# Fitting a helical minibinder to an alkylhydroperoxidase

The binding site on this alkylhydroperoxidase from Methylococcaceae posed a problem of mixed chemistry. Its helices and loops set aromatic and aliphatic side chains among hydroxyls, amides and charges, so a binder had to cover nonpolar surface without leaving polar groups stranded.

Target sequence: MSERINYWKLIGPEATFLTQIEDKLNHGPLDLRLLETVRLRASQINGCGFCVRYHSQRLRMLGETEERIDLIIAWREAPCYSEREQAVLQWAETITLLSDHRNVPDTMYEQTRQFLSEEELASLTLAVAMANVWNRIAVAFRTDHSSIETLLKAADNMEQYSDQKIGRA

Starting minibinder, 75 residues: DEDDEEVEELIEEVLDELEEFMEKNDPDDIDLAKFAKLSAALFKVIHRVEELTDEDIVEEFYEKAFRPVLEYFSR

Predicted complex (target, then binder):
């Protein structure tokens, strides 16, 4: 499947800012494995094949088990997610499917806050919104899958680089 | 101060990598794979800049990193 337009060139400046936002989220208050879990779930809901491939492989690279990756799509029926993970997944689905409900009930917000601080929930919500941004772009313009290994290597390199710190007193 | 100088040298090395990429790659030929490499290089600069303590130098390096990248897409 070929890409419809070269959006990497056409919106390169915007995409650059979006990737910097992703970087901040990846080094924010939420664990990266948890972030990739909700990114995968949003991608499954939106039917982004590229994004599903990317985020499932990211989870493998972060040490997630095949069983947990496979069961994300059916997390409500799976015995392997904590109450916090279930709250996070439910929130991610609600934010992704807003057009269905046009509302986030107070009870759902209150339930989620039992497991997440305000800072964590703000970060989670932005991460899910950003996943939906990338899902829509990739599906609309048919992102070429041939680049996925390069993208995965770049992400791994960025994580390894961020662990290297010198110039510390 | 000596730690900042060491960090600044590392930043200059990564800035050189970023500039070399933009010199060798026509922006009209950029794709996801090349965009990922550009973004990774920019990320390295930003992460090193965060180690600096002098706010004026931090602002200077942010400008040195971001402005050329944004202009690259306009060429």
């Amino acid at each position: 499947m070929s890409e419809r337009i070269n959006y990497w060139k056409l919106i390169g400046p915007e995409a650059t800012f979006l990737t910097q936002i992703e970087d901040k989220l990846n080094h924010g208050p939420l664990d990266l494995r948890l972030l990739e879990t909700v990114r995968l779930r949003a991608s499954q809901i939106n039917g982004c094949g590229f994004c599903v491939r990317y985020h499932s492989q990211r989870l493998r690279m972060l040490g997630e088990t095949e069983e947990r990756i496979d069961l994300i799509i059916a997390w409500r029926e799976a015995p392997c997610y904590s109450e916090r993970e279930q709250a996070v997944l439910q929130w991610a689905e609600t934010i992704t499917l807003l057009s269905d409900h046009r509302n986030v009930p107070d009870t759902m917000y209150e339930q989620t806050r039992q497991f997440l601080s305000e800072e964590e929930l703000a970060s989670l919500t932005l991460a899910v919104a950003m996943a939906n941004v990338w899902n829509r772009i990739a599906v609309a313009f048919r992102t070429d899958h041939s680049s996925i290994e390069t993208l995965l290597k770049a992400a791994d390199n960025m994580e390894q680089y961020s662990d290297q710190k010198i110039g510390r007193a | 101060d000596e730690d900042d100088e060491e960090v600044e040298e590392l930043i200059e090395e990564v800035l050189d990598e970023l500039e070399e990429f933009m010199e060798k790659n026509d922006p009209d030929d950029i794709d996801l794979a090349k965009f990922a490499k550009l973004s990774a290089a920019l990320f390295k600069v930003i992460h090193r800049v965060e180690e600096l303590t002098d706010e004026d130098i931090v602002e200077e390096f942010y400008e040195k990193a971001f402005r050329p990248v944004l202009e690259y897409f306009s060429r």

The structures and binding effects described here, however plausible, were computed and not measured. A script chose the edits, and each candidate was compared with the baseline, the best design up to that point.

At the start, the binder's second helix supplied most of the interface, running from target W8 and L151 to M158 and Y161. Its first helix met target I166, the following loop met W8 and K9, and its third helix lay against P13 and F17.

## 1. A40->V and F66->L

With A40->V in the second helix and F66->L in the third, the candidate came out ahead in the prediction and became the baseline. Valine kept alanine's contact with target M158 and also reached A154, plausibly filling spare nonpolar space. F66 had rested on target Q20, whereas leucine only grazed T16, F17 and Q20. Nearby, binder L70 gained target T16. Either edit could have supplied the benefit.

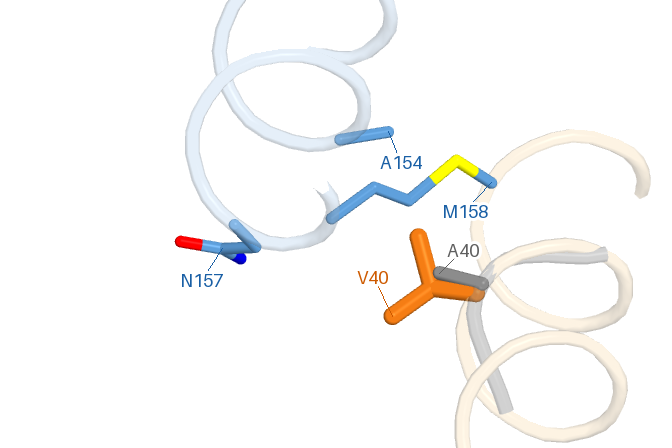
A40->V beside target A154, N157 and M158, with the old side chain gray, the new one orange and target residues blue. Each close-up shows one of several predicted models, with close polar atoms joined by dashes; some don't hold up in repeat predictions, and the text doesn't count them.

## 2. E6->F and D28->Y

E6->F in the first helix and D28->Y in the loop were predicted to destabilize the complex, and neither was kept. Phenylalanine lay against target I166 as glutamate had. Tyrosine still touched target K9 but could not reproduce aspartate's salt bridge. That lost charge pairing probably outweighed a new backbone hydrogen bond between binder F73 and the same lysine.

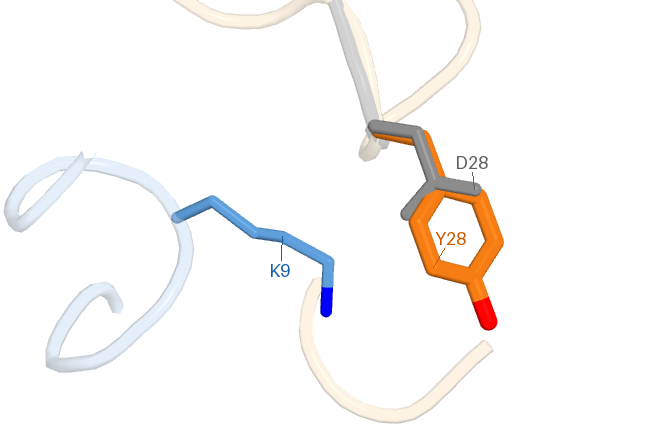
D28->Y next to target K9.

## 3. S39->T and E50->Q

For S39->T and E50->Q, both in the second helix, the predicted effect was negative, and the baseline stood. Threonine, like serine, only skimmed the target near T19. Neutral glutamine gave up the salt bridge to target K24 and found no lasting partner, a likely cost. Packing shifted too: binder F43 exchanged target H27 and S162 for T19 and Q20.

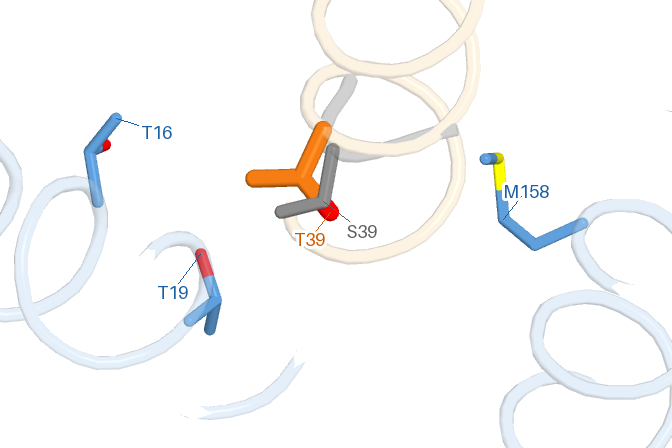
S39->T with target T16, T19 and M158.

## 4. L32->Y and R48->V

L32->Y and R48->V, toward opposite ends of the second helix, were predicted to diminish binding sharply and were discarded. The candidate could not be placed reliably, leaving only the old contacts as clues. L32 had nestled among target W8, F50, S147 and L151, where tyrosine may have fitted poorly. R48 had hydrogen-bonded to target Y161 and the Q164 backbone, which valine's side chain could not do.

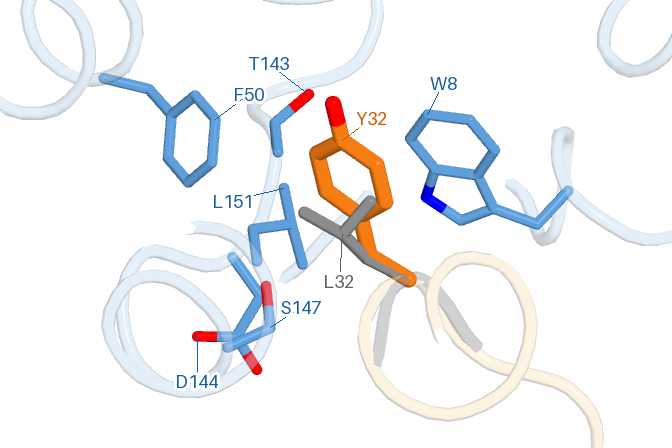
L32->Y among target W8, F50, T143, D144, S147 and L151.

## 5. L32->N and A36->L

The candidate bearing L32->N and A36->L came out far behind in the prediction and was dropped. Its binding geometry was uncertain. Both original residues, a helical turn apart, had touched target L151. Asparagine may have brought an unsatisfied amide into largely nonpolar surroundings, while leucine may have overfilled the space that held alanine.

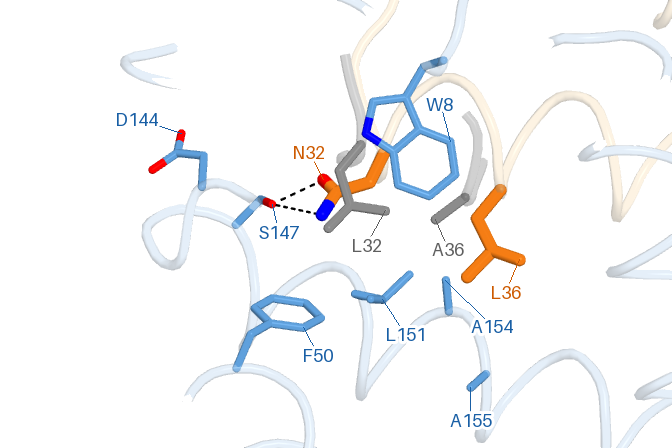
L32->N and A36->L with target W8, F50, D144, S147, L151, A154 and A155.

## 6. L32->Y, V40->I and F73->A

Combining L32->Y, V40->I and F73->A had a strongly negative predicted effect, so the baseline remained. No dependable arrangement emerged. Tyrosine again added bulk near target W8, isoleucine enlarged the side chain facing A154 and M158, and alanine removed the third-helix ring that had covered G12 and P13. Crowding, lost packing or both could have been responsible.

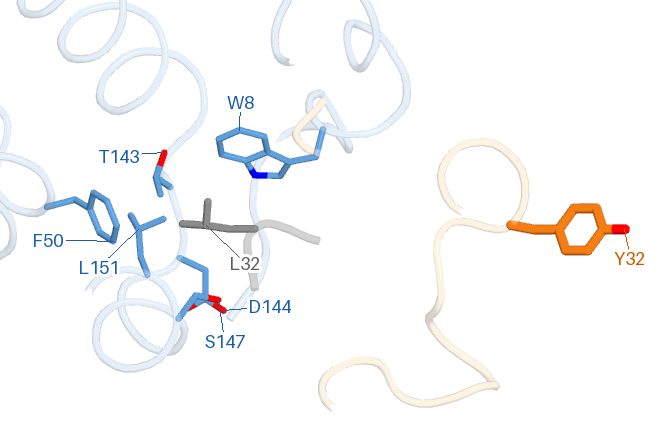
L32->Y, laid onto the earlier design's pose, with target W8, F50, T143, D144, S147 and L151.

## 7. K44->Q and V69->L

K44->Q and V69->L were predicted to destabilize the complex severely and were set aside. In the baseline, K44 on the second helix leaned on target Y161, while V69 on the third hardly reached T16. Lysine's long, cationic side chain may have suited the aromatic ring better than glutamine, but without a trustworthy pose the size of the loss went unexplained.

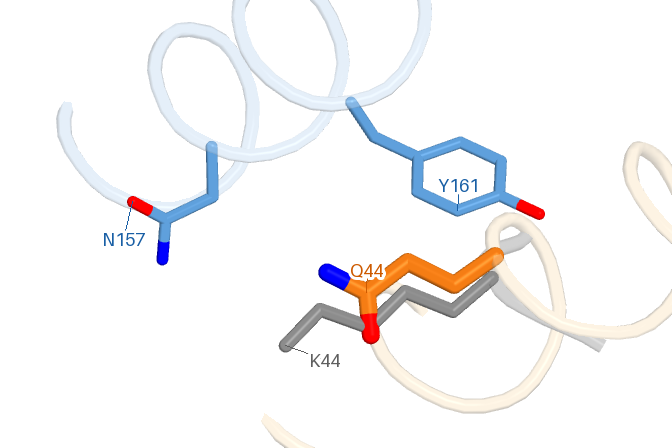
K44->Q near target N157 and Y161.

## 8. D28->N and L32->G

D28->N with L32->G left predicted binding essentially unchanged, and the baseline was retained. Asparagine replaced the salt bridge to target K9 with a hydrogen bond. Glycine surrendered leucine's packing and merely brushed target W8, S147 and L151. New hydrogen bonds, linking binder H47 to the target Q164 backbone and binder F73 to target K9, may have compensated. Despite its many neighbours, L32 appeared dispensable.

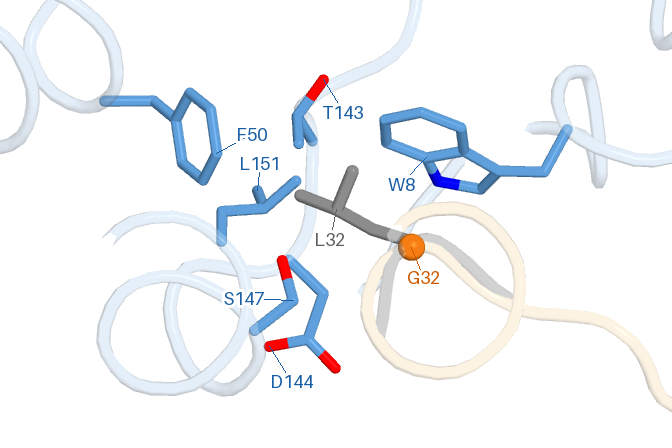
L32->G opposite target W8, F50, T143, D144, S147 and L151.

## 9. D31->N and F43->L

Together, D31->N and F43->L were predicted to boost binding, and both entered the baseline. Loop residue 31 stayed at the fringe of target W8. The larger rearrangement came midway along the second helix, where leucine kept target D23 and M158, added Q20 and released H27, Y161 and S162. Binder H47 moved from target Y161 and S162 to M158 and D23, hydrogen-bonding to the latter. Removing the phenyl ring may have let histidine find this polar partner.

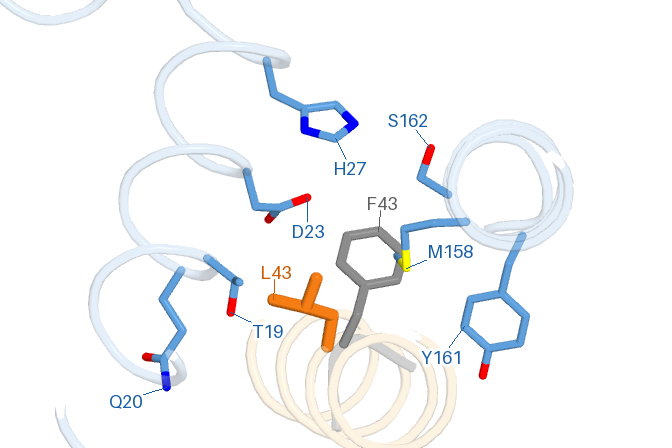
F43->L amid target T19, Q20, D23, H27, M158, Y161 and S162.

## 10. I30->H, R48->G and L70->W

I30->H, R48->G and L70->W put the candidate far behind in the prediction, and none was adopted. Its position on the target was unresolved. Histidine made the loop contact with target W8 and K9 more polar, and tryptophan demanded more room against P13, T16 and F17. Glycine removed arginine's hydrogen-bonding groups and may have loosened the helix. The separate costs could not be distinguished.

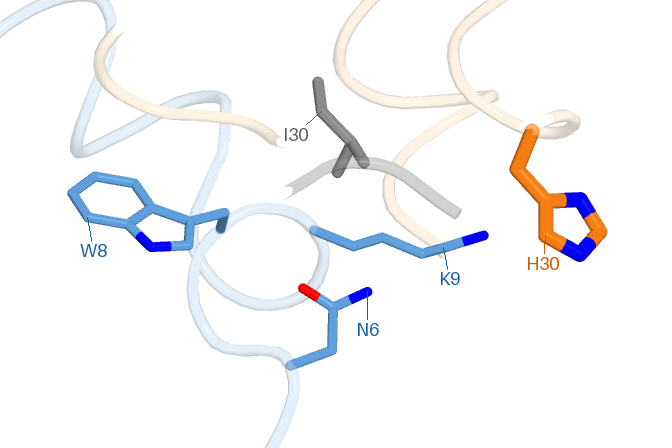
I30->H, superimposed on the earlier design's pose, with target N6, W8 and K9.

## 11. L43->Q and L70->M

The predicted effect of L43->Q and L70->M was negative, so both leucines stayed. Methionine preserved the contacts with target P13, T16 and F17. Glutamine retained target D23 and M158 and hydrogen-bonded to the T19 backbone, but binder H47 lost its hold on target D23, and binder I46 left target Q20. The new polar contact apparently did not repay the disturbance to its neighbours.

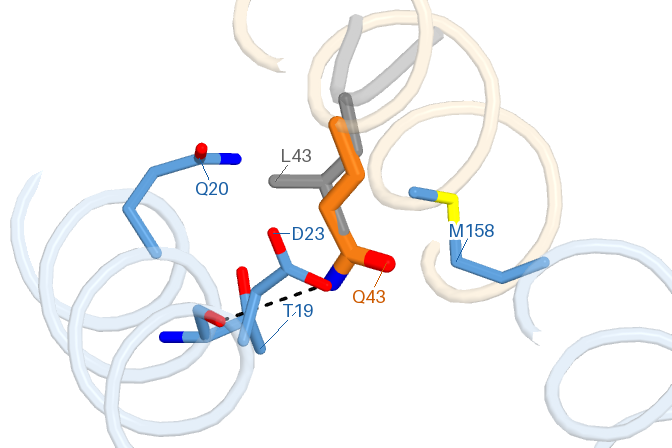
L43->Q facing target T19, Q20, D23 and M158.

## 12. V14->L, L32->G and S39->Q

V14->L, L32->G and S39->Q were predicted to stabilize the complex greatly, and all were carried forward. Where serine had scarcely reached target T19, the longer glutamine lay against T16 and T19 and hydrogen-bonded to T16. First-helix residue 14 remained marginal to target Y161, and glycine again relinquished leucine's packing. Elsewhere, binder K44 gained a backbone hydrogen bond with target Y161, while binder F35 lost target T19. Glutamine's reach offered the simplest explanation, although no candidate tested it alone.

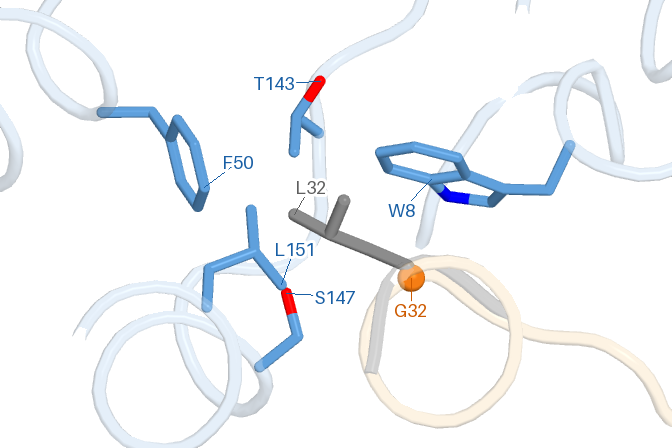
L32->G beside target W8, F50, T143, S147 and L151.

## 13. D4->G, G32->N and R48->A

D4->G, G32->N and R48->A were predicted to diminish binding steeply and were rejected. No convincing complex was obtained. The edits removed the D4 carboxylate that had paired with target R168 and the arginine that had engaged Y161, Q164 and I166, probably freeing the target's C-terminal stretch. As in candidate 5, asparagine at binder position 32 accompanied a large loss.

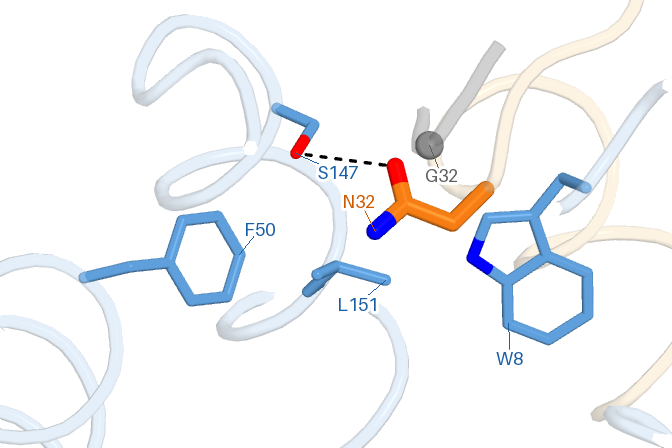
G32->N with target W8, F50, S147 and L151.

## 14. V7->Y, N31->L and K37->T

With V7->Y, N31->L and K37->T, the predicted effect was heavily negative, and the baseline held. Binder V7 had rested on target I166 and binder K37 on target T150, while N31 lay at the edge of the interface. Bulky tyrosine or short, helix-disfavoring threonine might have spoiled the fit, but the modelled placement was too uncertain to tell.

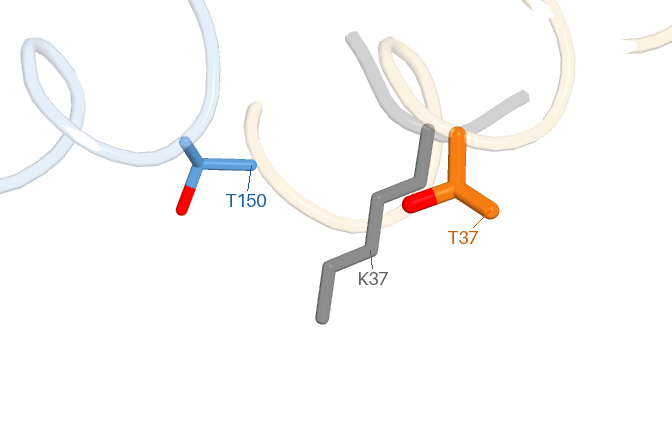
K37->T next to target T150.

## 15. R48->Y and L66->P

R48->Y and L66->P were predicted to destabilize the complex markedly and went no further. Tyrosine still met target Y161 but lost I166 and arginine's hydrogen bonds. Proline abandoned target F17 and, lacking a backbone NH, may have distorted the third helix. Binder E51 gained a salt bridge to target K165, yet the distant binder loop lost its salt bridge to K9 and its I30 packing.

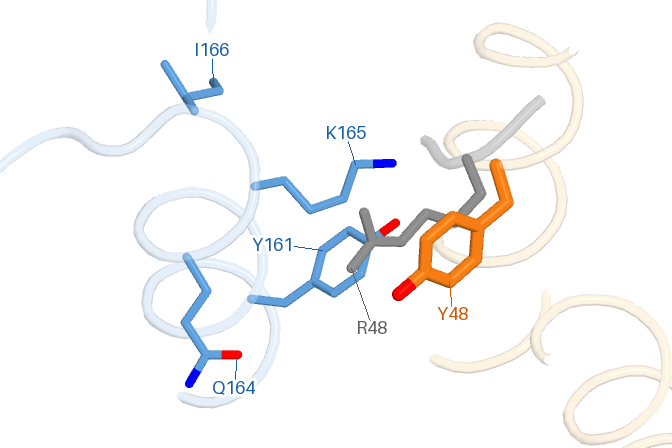
R48->Y alongside target Y161, Q164, K165 and I166.

## 16. G32->Y, R48->H and E51->W

The combination of G32->Y, R48->H and E51->W came out far behind in the prediction and was not kept. Tyrosine reached target W8, T143, S147 and L151, but binder I30, A36 and K37 parted from target W8, L151 and T150 respectively, as though the ring had wedged the surfaces apart. Histidine kept the hydrogen bond to target Y161 but missed Q164 and I166. Tryptophan's contact with I166 evidently did not compensate.

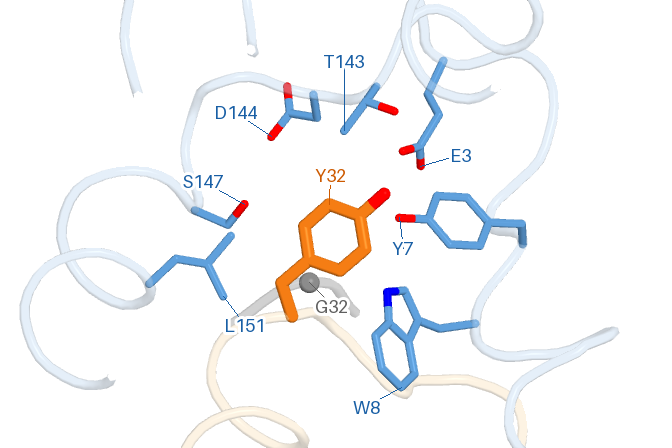
G32->Y among target E3, Y7, W8, T143, D144, S147 and L151.

## The resulting design and the site's preferences

Candidate 12 was the best overall, far ahead of the start in the prediction and with a confidently modelled interface. It carried V14->L, D31->N, L32->G, S39->Q, A40->V, F43->L and F66->L.

Final sequence: DEDDEEVEELIEELLDELEEFMEKNDPDDINGAKFAKLQVALLKVIHRVEELTDEDIVEEFYEKALRPVLEYFSR

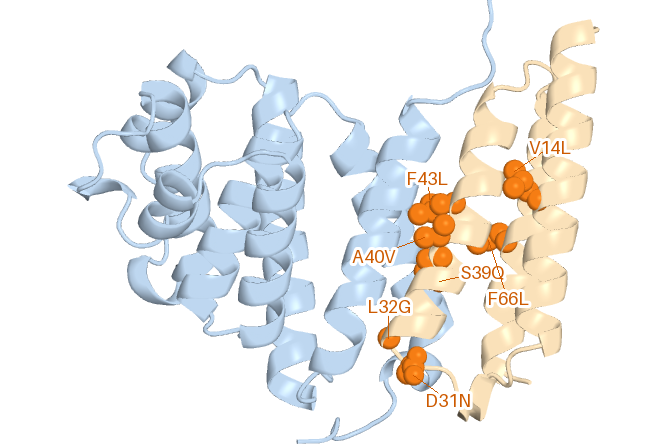
The whole final complex, with the target pale blue, the binder pale orange and side chains that differ from the start as orange spheres.

The predictions favored a second helix that mixed moderate nonpolar side chains with far-reaching polar ones. Valine at binder position 40 and leucine at 43 covered target M158, glutamine at 39 reached target T16, and histidine at 47 paired with target D23. Lysine at 44 and arginine at 48 engaged target Y161, with the arginine extending to the Q164 backbone. Around this core, nonpolar binder I30 and F35 covered target W8, and binder L66, L70 and F73 lined the target surface around P13 and F17. Acidic residues at binder positions 4, 28 and 50 matched target R168, K9 and K24.

The predictions disfavored candidates that replaced binder R48, put proline in the third helix, or placed tyrosine or asparagine at position 32, where leucine and glycine were both accommodated. Because edits always came in groups, these preferences remained inferences. On balance, the predictions favored new contacts that left the neighbouring packing and hydrogen bonds largely intact.